# Minibinder designs against TsaE

The target was the tRNA threonylcarbamoyladenosine biosynthesis protein TsaE from a Lentisphaerota bacterium.

Target sequence: MDPLPERTVAVSSLQELWALAADLAGHFRRQGGIVALHGELGAGKTALVQGLAAALGVAQPVTSPTFALVLEYPLPDGRRLVHMDLYRLQELEALEAIGFEEYLESNDVIAIEWAERAAGLLPAATLHVDIRLSETAPGTRLISLRPCSG

Starting binder sequence: MIEKIKELIEEAERYLRWLYGNTKDIIKAYEKADGINKKNLEEQARVMLKHLIRFIKLFFRKLRKILQ

Predicted complex (target, then binder):
Amino acid sequence: MDPLPERTVAVSSLQELWALAADLAGHFRRQGGIVALHGELGAGKTALVQGLAAALGVAQPVTSPTFALVLEYPLPDGRRLVHMDLYRLQELEALEAIGFEEYLESNDVIAIEWAERAAGLLPAATLHVDIRLSETAPGTRLISLRPCSG
Amino acid sequence: MIEKIKELIEEAERYLRWLYGNTKDIIKAYEKADGINKKNLEEQARVMLKHLIRFIKLFFRKLRKILQ
């Protein structure tokens, strides 16, 4: 398997963000995997998931599962896009009740917003994506792809 | 045995409080929503029921383990 390289990409438009999402979709399409999204509110985490979903062929509108923590979307190949938002996670026991570990062991494509709430529970193979606003170029996001934790 | 039962009950209380609170927030958001947002919230409510069902199964499994 050829992992994605560690890198930082500057994006200044939704179109550029979705182009990056399409690259990620190409990576996950064959084997599935976990992408953990980090960034402040409004940084673009959900928009990246929407781009990933579109590139994977999800027909339904994709919005964050703010309250239920997880929503599933069928993919054309029979697998799922599993979209998680852990912002409201208060107790780690809730992860057991949503079947968190079972999702992580699947061949699905799993996109997790606010993944730091489950830090330490994610597999080493998780792709970590940090999204932050550029300090020097207004409207630009800096997106760091980290295929190994740390 | 008694300490294991107490721990299980306290774990269940924390989880059910979380479930109840999020379900109430779904209902509040649903009353204000329209279109796609309303459908998203309906699906989230359905998922909360799946979470409850899974929790009930896990709770009884843990209870049986205490009772052997």

All structures and binding effects described here were computed predictions, not laboratory measurements.

## Contacts around target residues 61–71

The first design combined W18->Q in binder helix 1 with Q44->W in helix 2. W18 had packed against target L69, Q90 and A94 and hydrogen-bonded to the R88 backbone. Binder Q44 had touched target P65, F67, A68 and L71 and hydrogen-bonded to the backbone of T66, F67 and A68. Binding-wise, the variant was predicted to be severely impaired, and the starting binder remained the template. The complex could not be modelled reliably. Losing an aromatic surface or forcing a bulky ring into a polar site could each have been responsible.

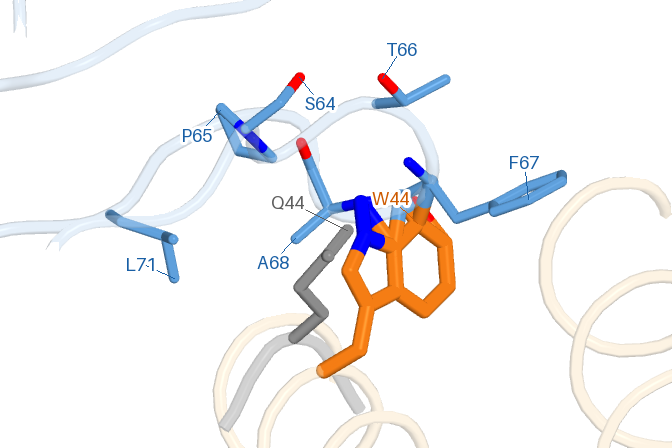
Q44->W beside target residues S64–A68 and L71, with the old side chain in gray, the new one in orange and the target in blue. Dashes in these pictures mark polar contacts in a single prediction; a bond that most other predictions lack is treated as absent in the text.

N40->H changed a helix 2 residue that had hydrogen-bonded to target T63. Predicted binding showed a gain, and this design became the template. H40 packed against T63, and the ring may have offered a broader surface than the amide. Binder Y15 also picked up target E93, and binder N22 reached F67, while binder I36 lost target P61 and binder H51 lost its bond to the A68 backbone.

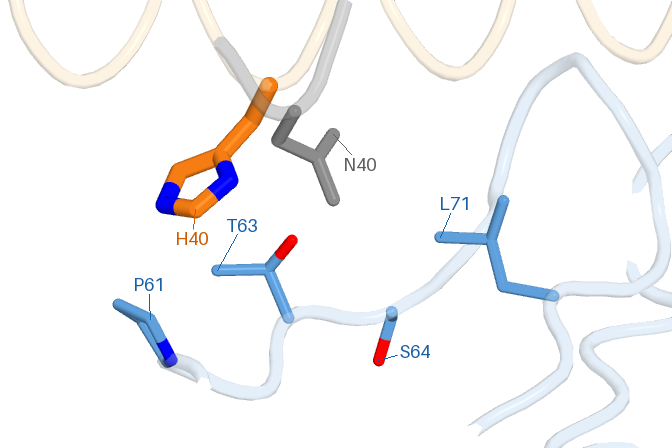
N40->H with target P61, T63, S64 and L71.

The next design paired V47->T and L58->Q in helix 2, where V47 had rested on target A68 and L71, and L58 on target E96. Its predicted affinity was far lower than the template's. T47 touched target A68 and V70, and Q58 hydrogen-bonded to the E96 backbone, but binder Q44 lost its bond to the T66 backbone. Placing a hydroxyl against nonpolar residues may have been costly, although neither replacement was tested alone.

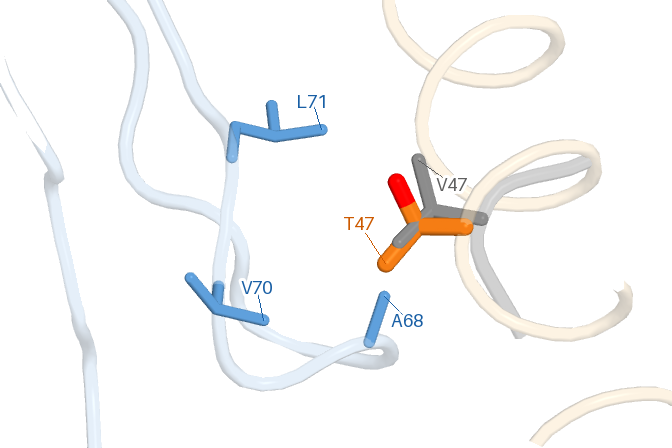
V47->T with target A68, V70 and L71.

E11->R and Q44->E were then made together. Binder E11, in helix 1, had touched target E93 and lain near the like-charged E96, while binder Q44 had bonded to the backbone of target T66–A68. Predicted affinity went up, and both replacements entered the template. R11 formed a salt bridge with target E93, and E44 kept the backbone bonds but no longer touched L71. Relief of charge repulsion and a carboxylate suited to backbone NH groups were both plausible causes, and the pair could not separate them.

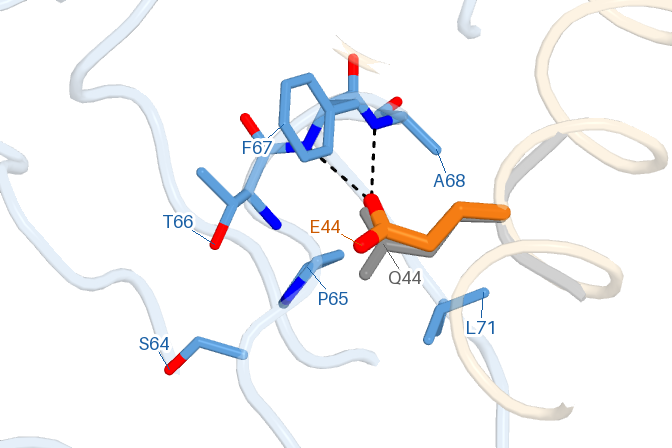
Q44->E with target S64–A68 and L71.

N37->D altered a helix 2 residue with no persistent contact to the target. Modelled binding was essentially unchanged, and the template was kept. D37 made no lasting contact either, so the added charge probably lay too far away to matter.

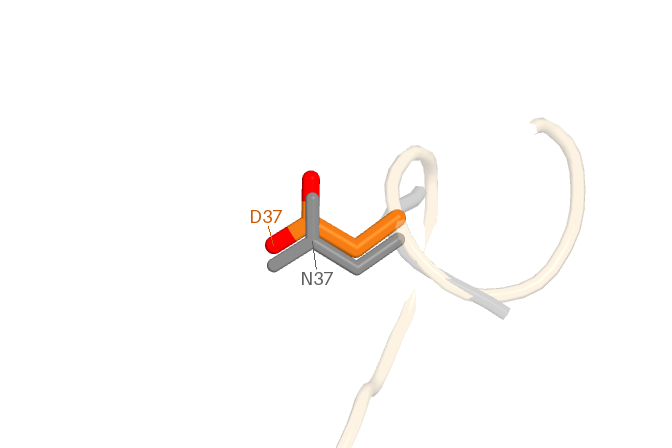
N37->D, with no target residue near enough to be drawn.

## Helix 2 and its two ends of the site

L58->A shortened the binder side chain that lay against target E96. The computed result was parity with the template, which stayed in place. A58 no longer held any contact with the target, suggesting that the leucine's packing had contributed little.

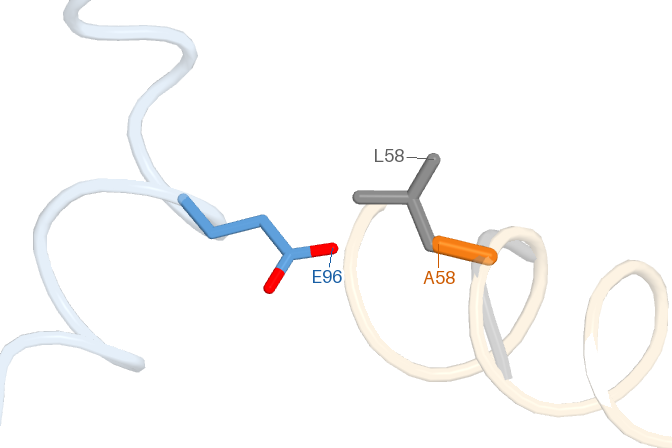
L58->A with target E96.

R54->P removed a binder arginine that had formed a salt bridge with target E102, packed on A97 and hydrogen-bonded to the E96 and A97 backbone. The variant's affinity was expected to be much lower. P54 had no stable target contact, and binder M48 lost target F67. Proline lacks the backbone NH that a helix needs, so distortion of helix 2 was a likely cause.

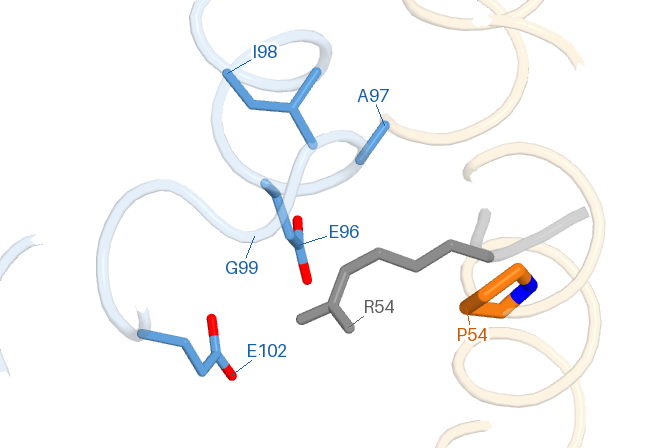
R54->P with target E96–G99 and E102.

H40->D replaced the binder histidine, which in the template packed on target T63 and hydrogen-bonded to the S64 backbone. Predicted affinity dropped sharply, and no dependable binding arrangement emerged. Aspartate lacks the ring and, unlike both histidine and asparagine, normally cannot donate a side-chain hydrogen bond. Its charge may also have repelled binder E44, one helical turn away.

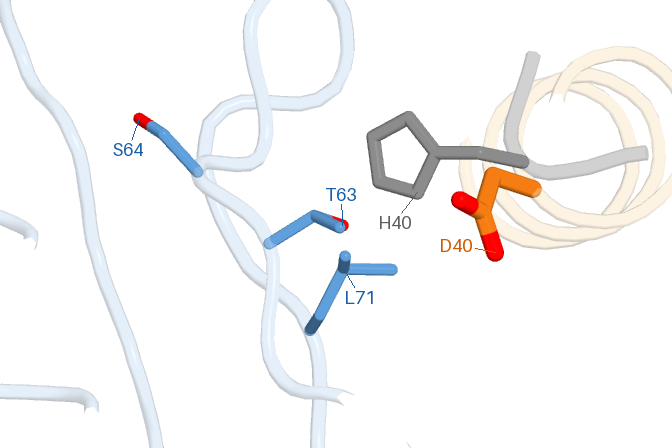
H40->D with target T63, S64 and L71.

L58->F put an aromatic ring where the binder's leucine had met target E96. In the prediction, binding was heavily impaired. F58 only grazed E96, while binder Y15 lost target E93 and binder W18 lost Q90 and its bond to the R88 backbone. Since alanine had been tolerated, the ring's bulk may have shifted the binder and loosened helix 1.

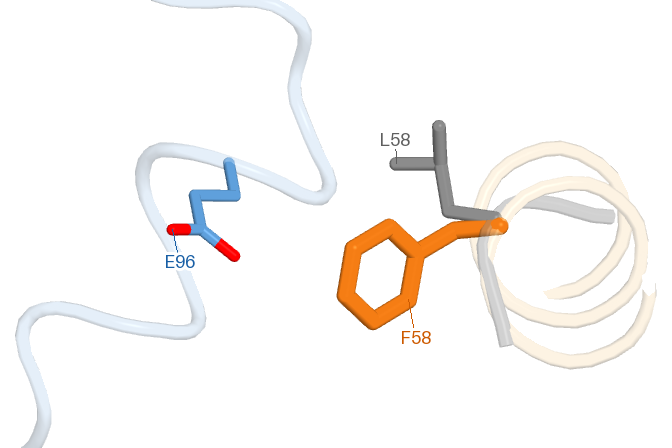
L58->F with target E96.

## Contacts with target F67, R88 and E96–E102

I26->Y changed a helix 1 residue that packed against target F67. Computed binding registered a gain, and Y26 was carried into the template. The tyrosine also packed on F67, plausibly giving it a broader, aromatic partner. Small shifts elsewhere included the loss of a salt bridge between binder R14 and target E91, so the contacts alone did not establish the reason.

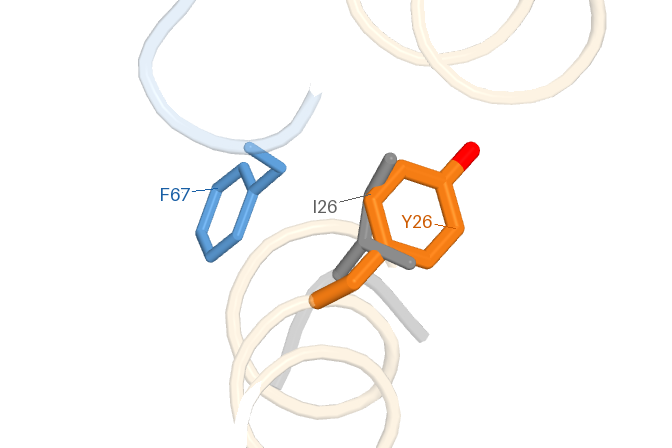
I26->Y with target F67.

N22->D and R54->M were combined next. Binder N22 had hydrogen-bonded to target R88 and the F67 backbone, while binder R54 had bonded to the target E96 backbone and paired with E102. The modelled affinity was far below the template's. D22 gained a salt bridge with R88 but lost the F67 backbone bond, and M54 merely packed on target A97. Both positions thus gave up a backbone hydrogen bond, and the loss could not be assigned to either.

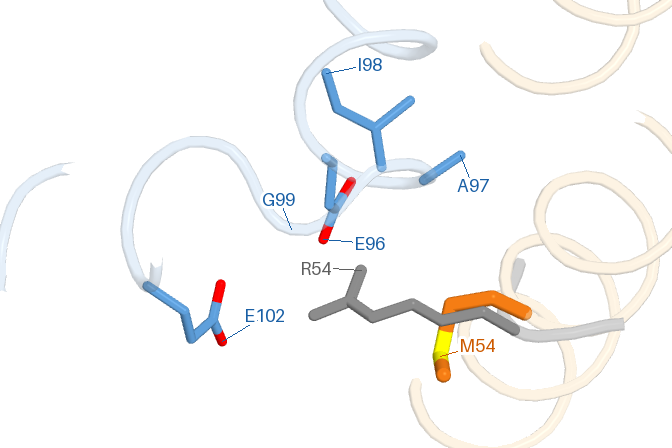
R54->M with target E96–G99 and E102.

R54->H, on its own, replaced the same binder arginine that reached target E96 and E102. Predicted affinity stayed level, and the template was retained. H54 hydrogen-bonded to the target A97 backbone and made no salt bridge. The E102 pairing therefore seemed dispensable. A backbone hydrogen bond, which arginine and histidine made and proline and methionine did not, may have mattered more.

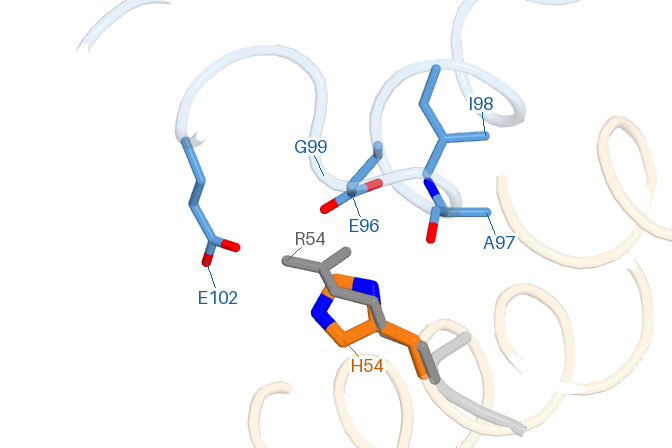
R54->H with target E96–G99 and E102.

## Target loops 63–69 and 88–91 and their neighbours

E44->D shortened the binder glutamate that packed on target P65, F67 and A68 and bonded to the T66–A68 backbone. Binding was predicted to be impaired. D44 kept only its packing on A68, and binder H40 lost its bond to the target S64 backbone. With the charge unchanged, reach was the likely problem: glutamine and glutamate both spanned the gap to the loop, whereas aspartate is one methylene shorter.

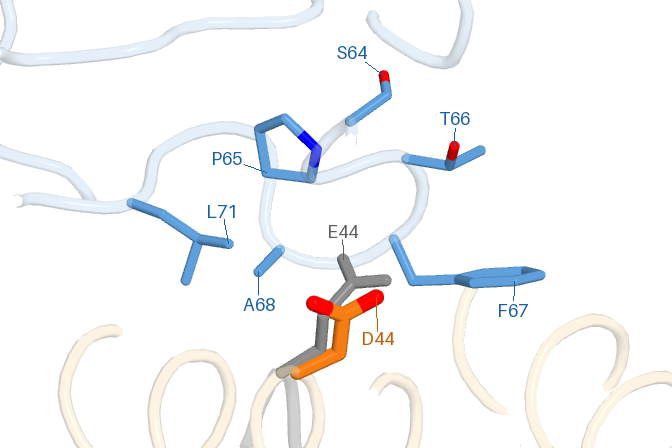
E44->D with target S64–A68 and L71.

W18->Y exchanged the binder tryptophan that covered target L69, Q90, E91 and A94 and bonded to the R88 backbone. Modelled binding was on a par with the template, which kept W18. Y18 lost L69 and the hydrogen bond but still packed on Q90, E91 and A94. An aromatic face over those residues appeared sufficient.

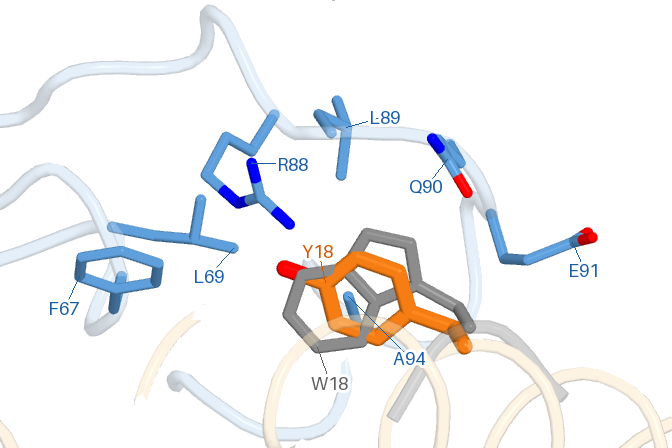
W18->Y with target F67, L69, R88–E91 and A94.

V47->A trimmed the binder valine that touched target A68 and L71. Expected affinity was about the same, and the template did not change. A47 only brushed target A68, V70 and L71, while binder H51 moved against A68, perhaps compensating. Close packing here seemed unnecessary, so if threonine had hurt earlier, its polarity was the more likely reason.

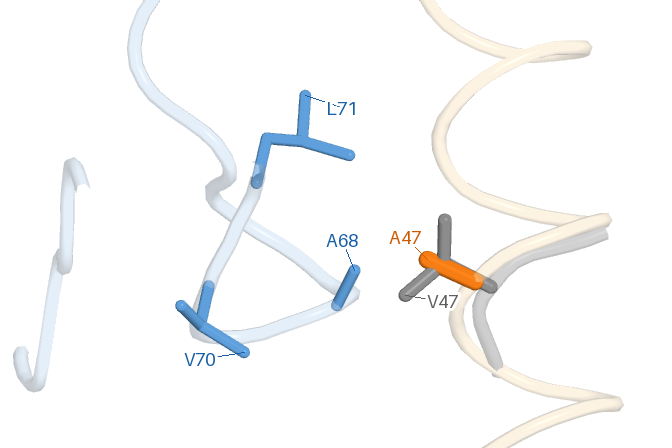
V47->A with target A68, V70 and L71.

R11->W was paired with N22->D. In the template, binder R11 formed salt bridges with target E93 and E96, and binder N22 bonded to target R88 and the F67 backbone. Predicted affinity went down. W11 packed on both glutamates and hydrogen-bonded to E96 but could not offset their charge. D22 again traded the F67 backbone bond for a salt bridge with R88. Its presence in two weaker predictions made it suspect, though it was never tested alone.

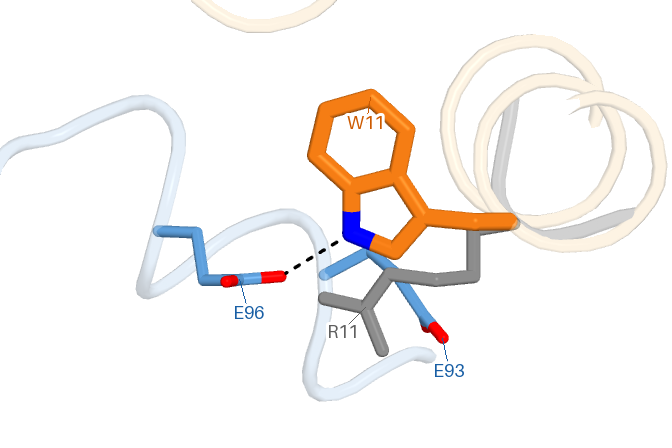
R11->W with target E93 and E96.

## The assembled interface

The best design overall carried E11->R, I26->Y, N40->H and Q44->E. It was predicted to bind far better than the starting binder, with a confidently modelled interface.

Final binder sequence: MIEKIKELIERAERYLRWLYGNTKDYIKAYEKADGINKKHLEEEARVMLKHLIRFIKLFFRKLRKILQ

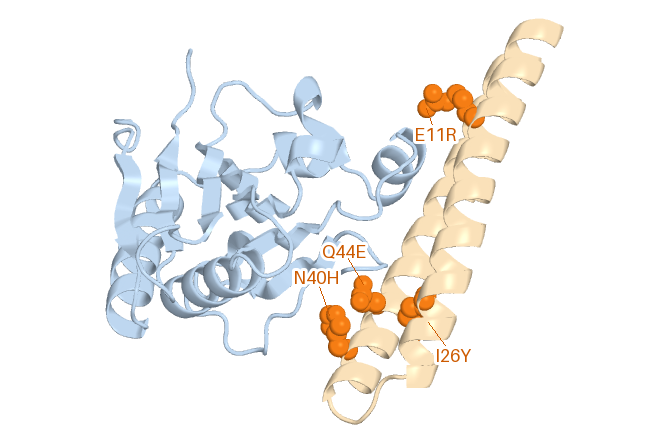
The whole final complex, with the target in pale blue, the binder in pale orange and the side chains that differ from the start as orange spheres.

The predictions favored a binder that gripped the target's T63–L69 loop through both backbone and side chains. Binder position 44 needed a hydrogen-bonding side chain of glutamate or glutamine length to reach the T66–A68 backbone. Histidine was preferred at binder position 40, against target T63 and S64, and tyrosine at position 26, against F67. Asparagine at binder position 22 linked the F67 backbone to target R88.

Along the target's Q90–E102 stretch, the predictions supported tryptophan or tyrosine at binder position 18 and a backbone-bonding arginine or histidine at 54. Arginine at binder position 11 complemented target E93 and E96, although its gain was seen only together with Q44->E. Binder positions 47 and 58 each accepted alanine, and 37 accepted aspartate.

The predictions argued against aspartate at binder positions 40 and 44, proline at 54 and phenylalanine at 58. Binder W11, Q18, D22, W44, T47, M54 and Q58 appeared only in pairs predicted to bind more weakly, so they warranted caution without being individually ruled out.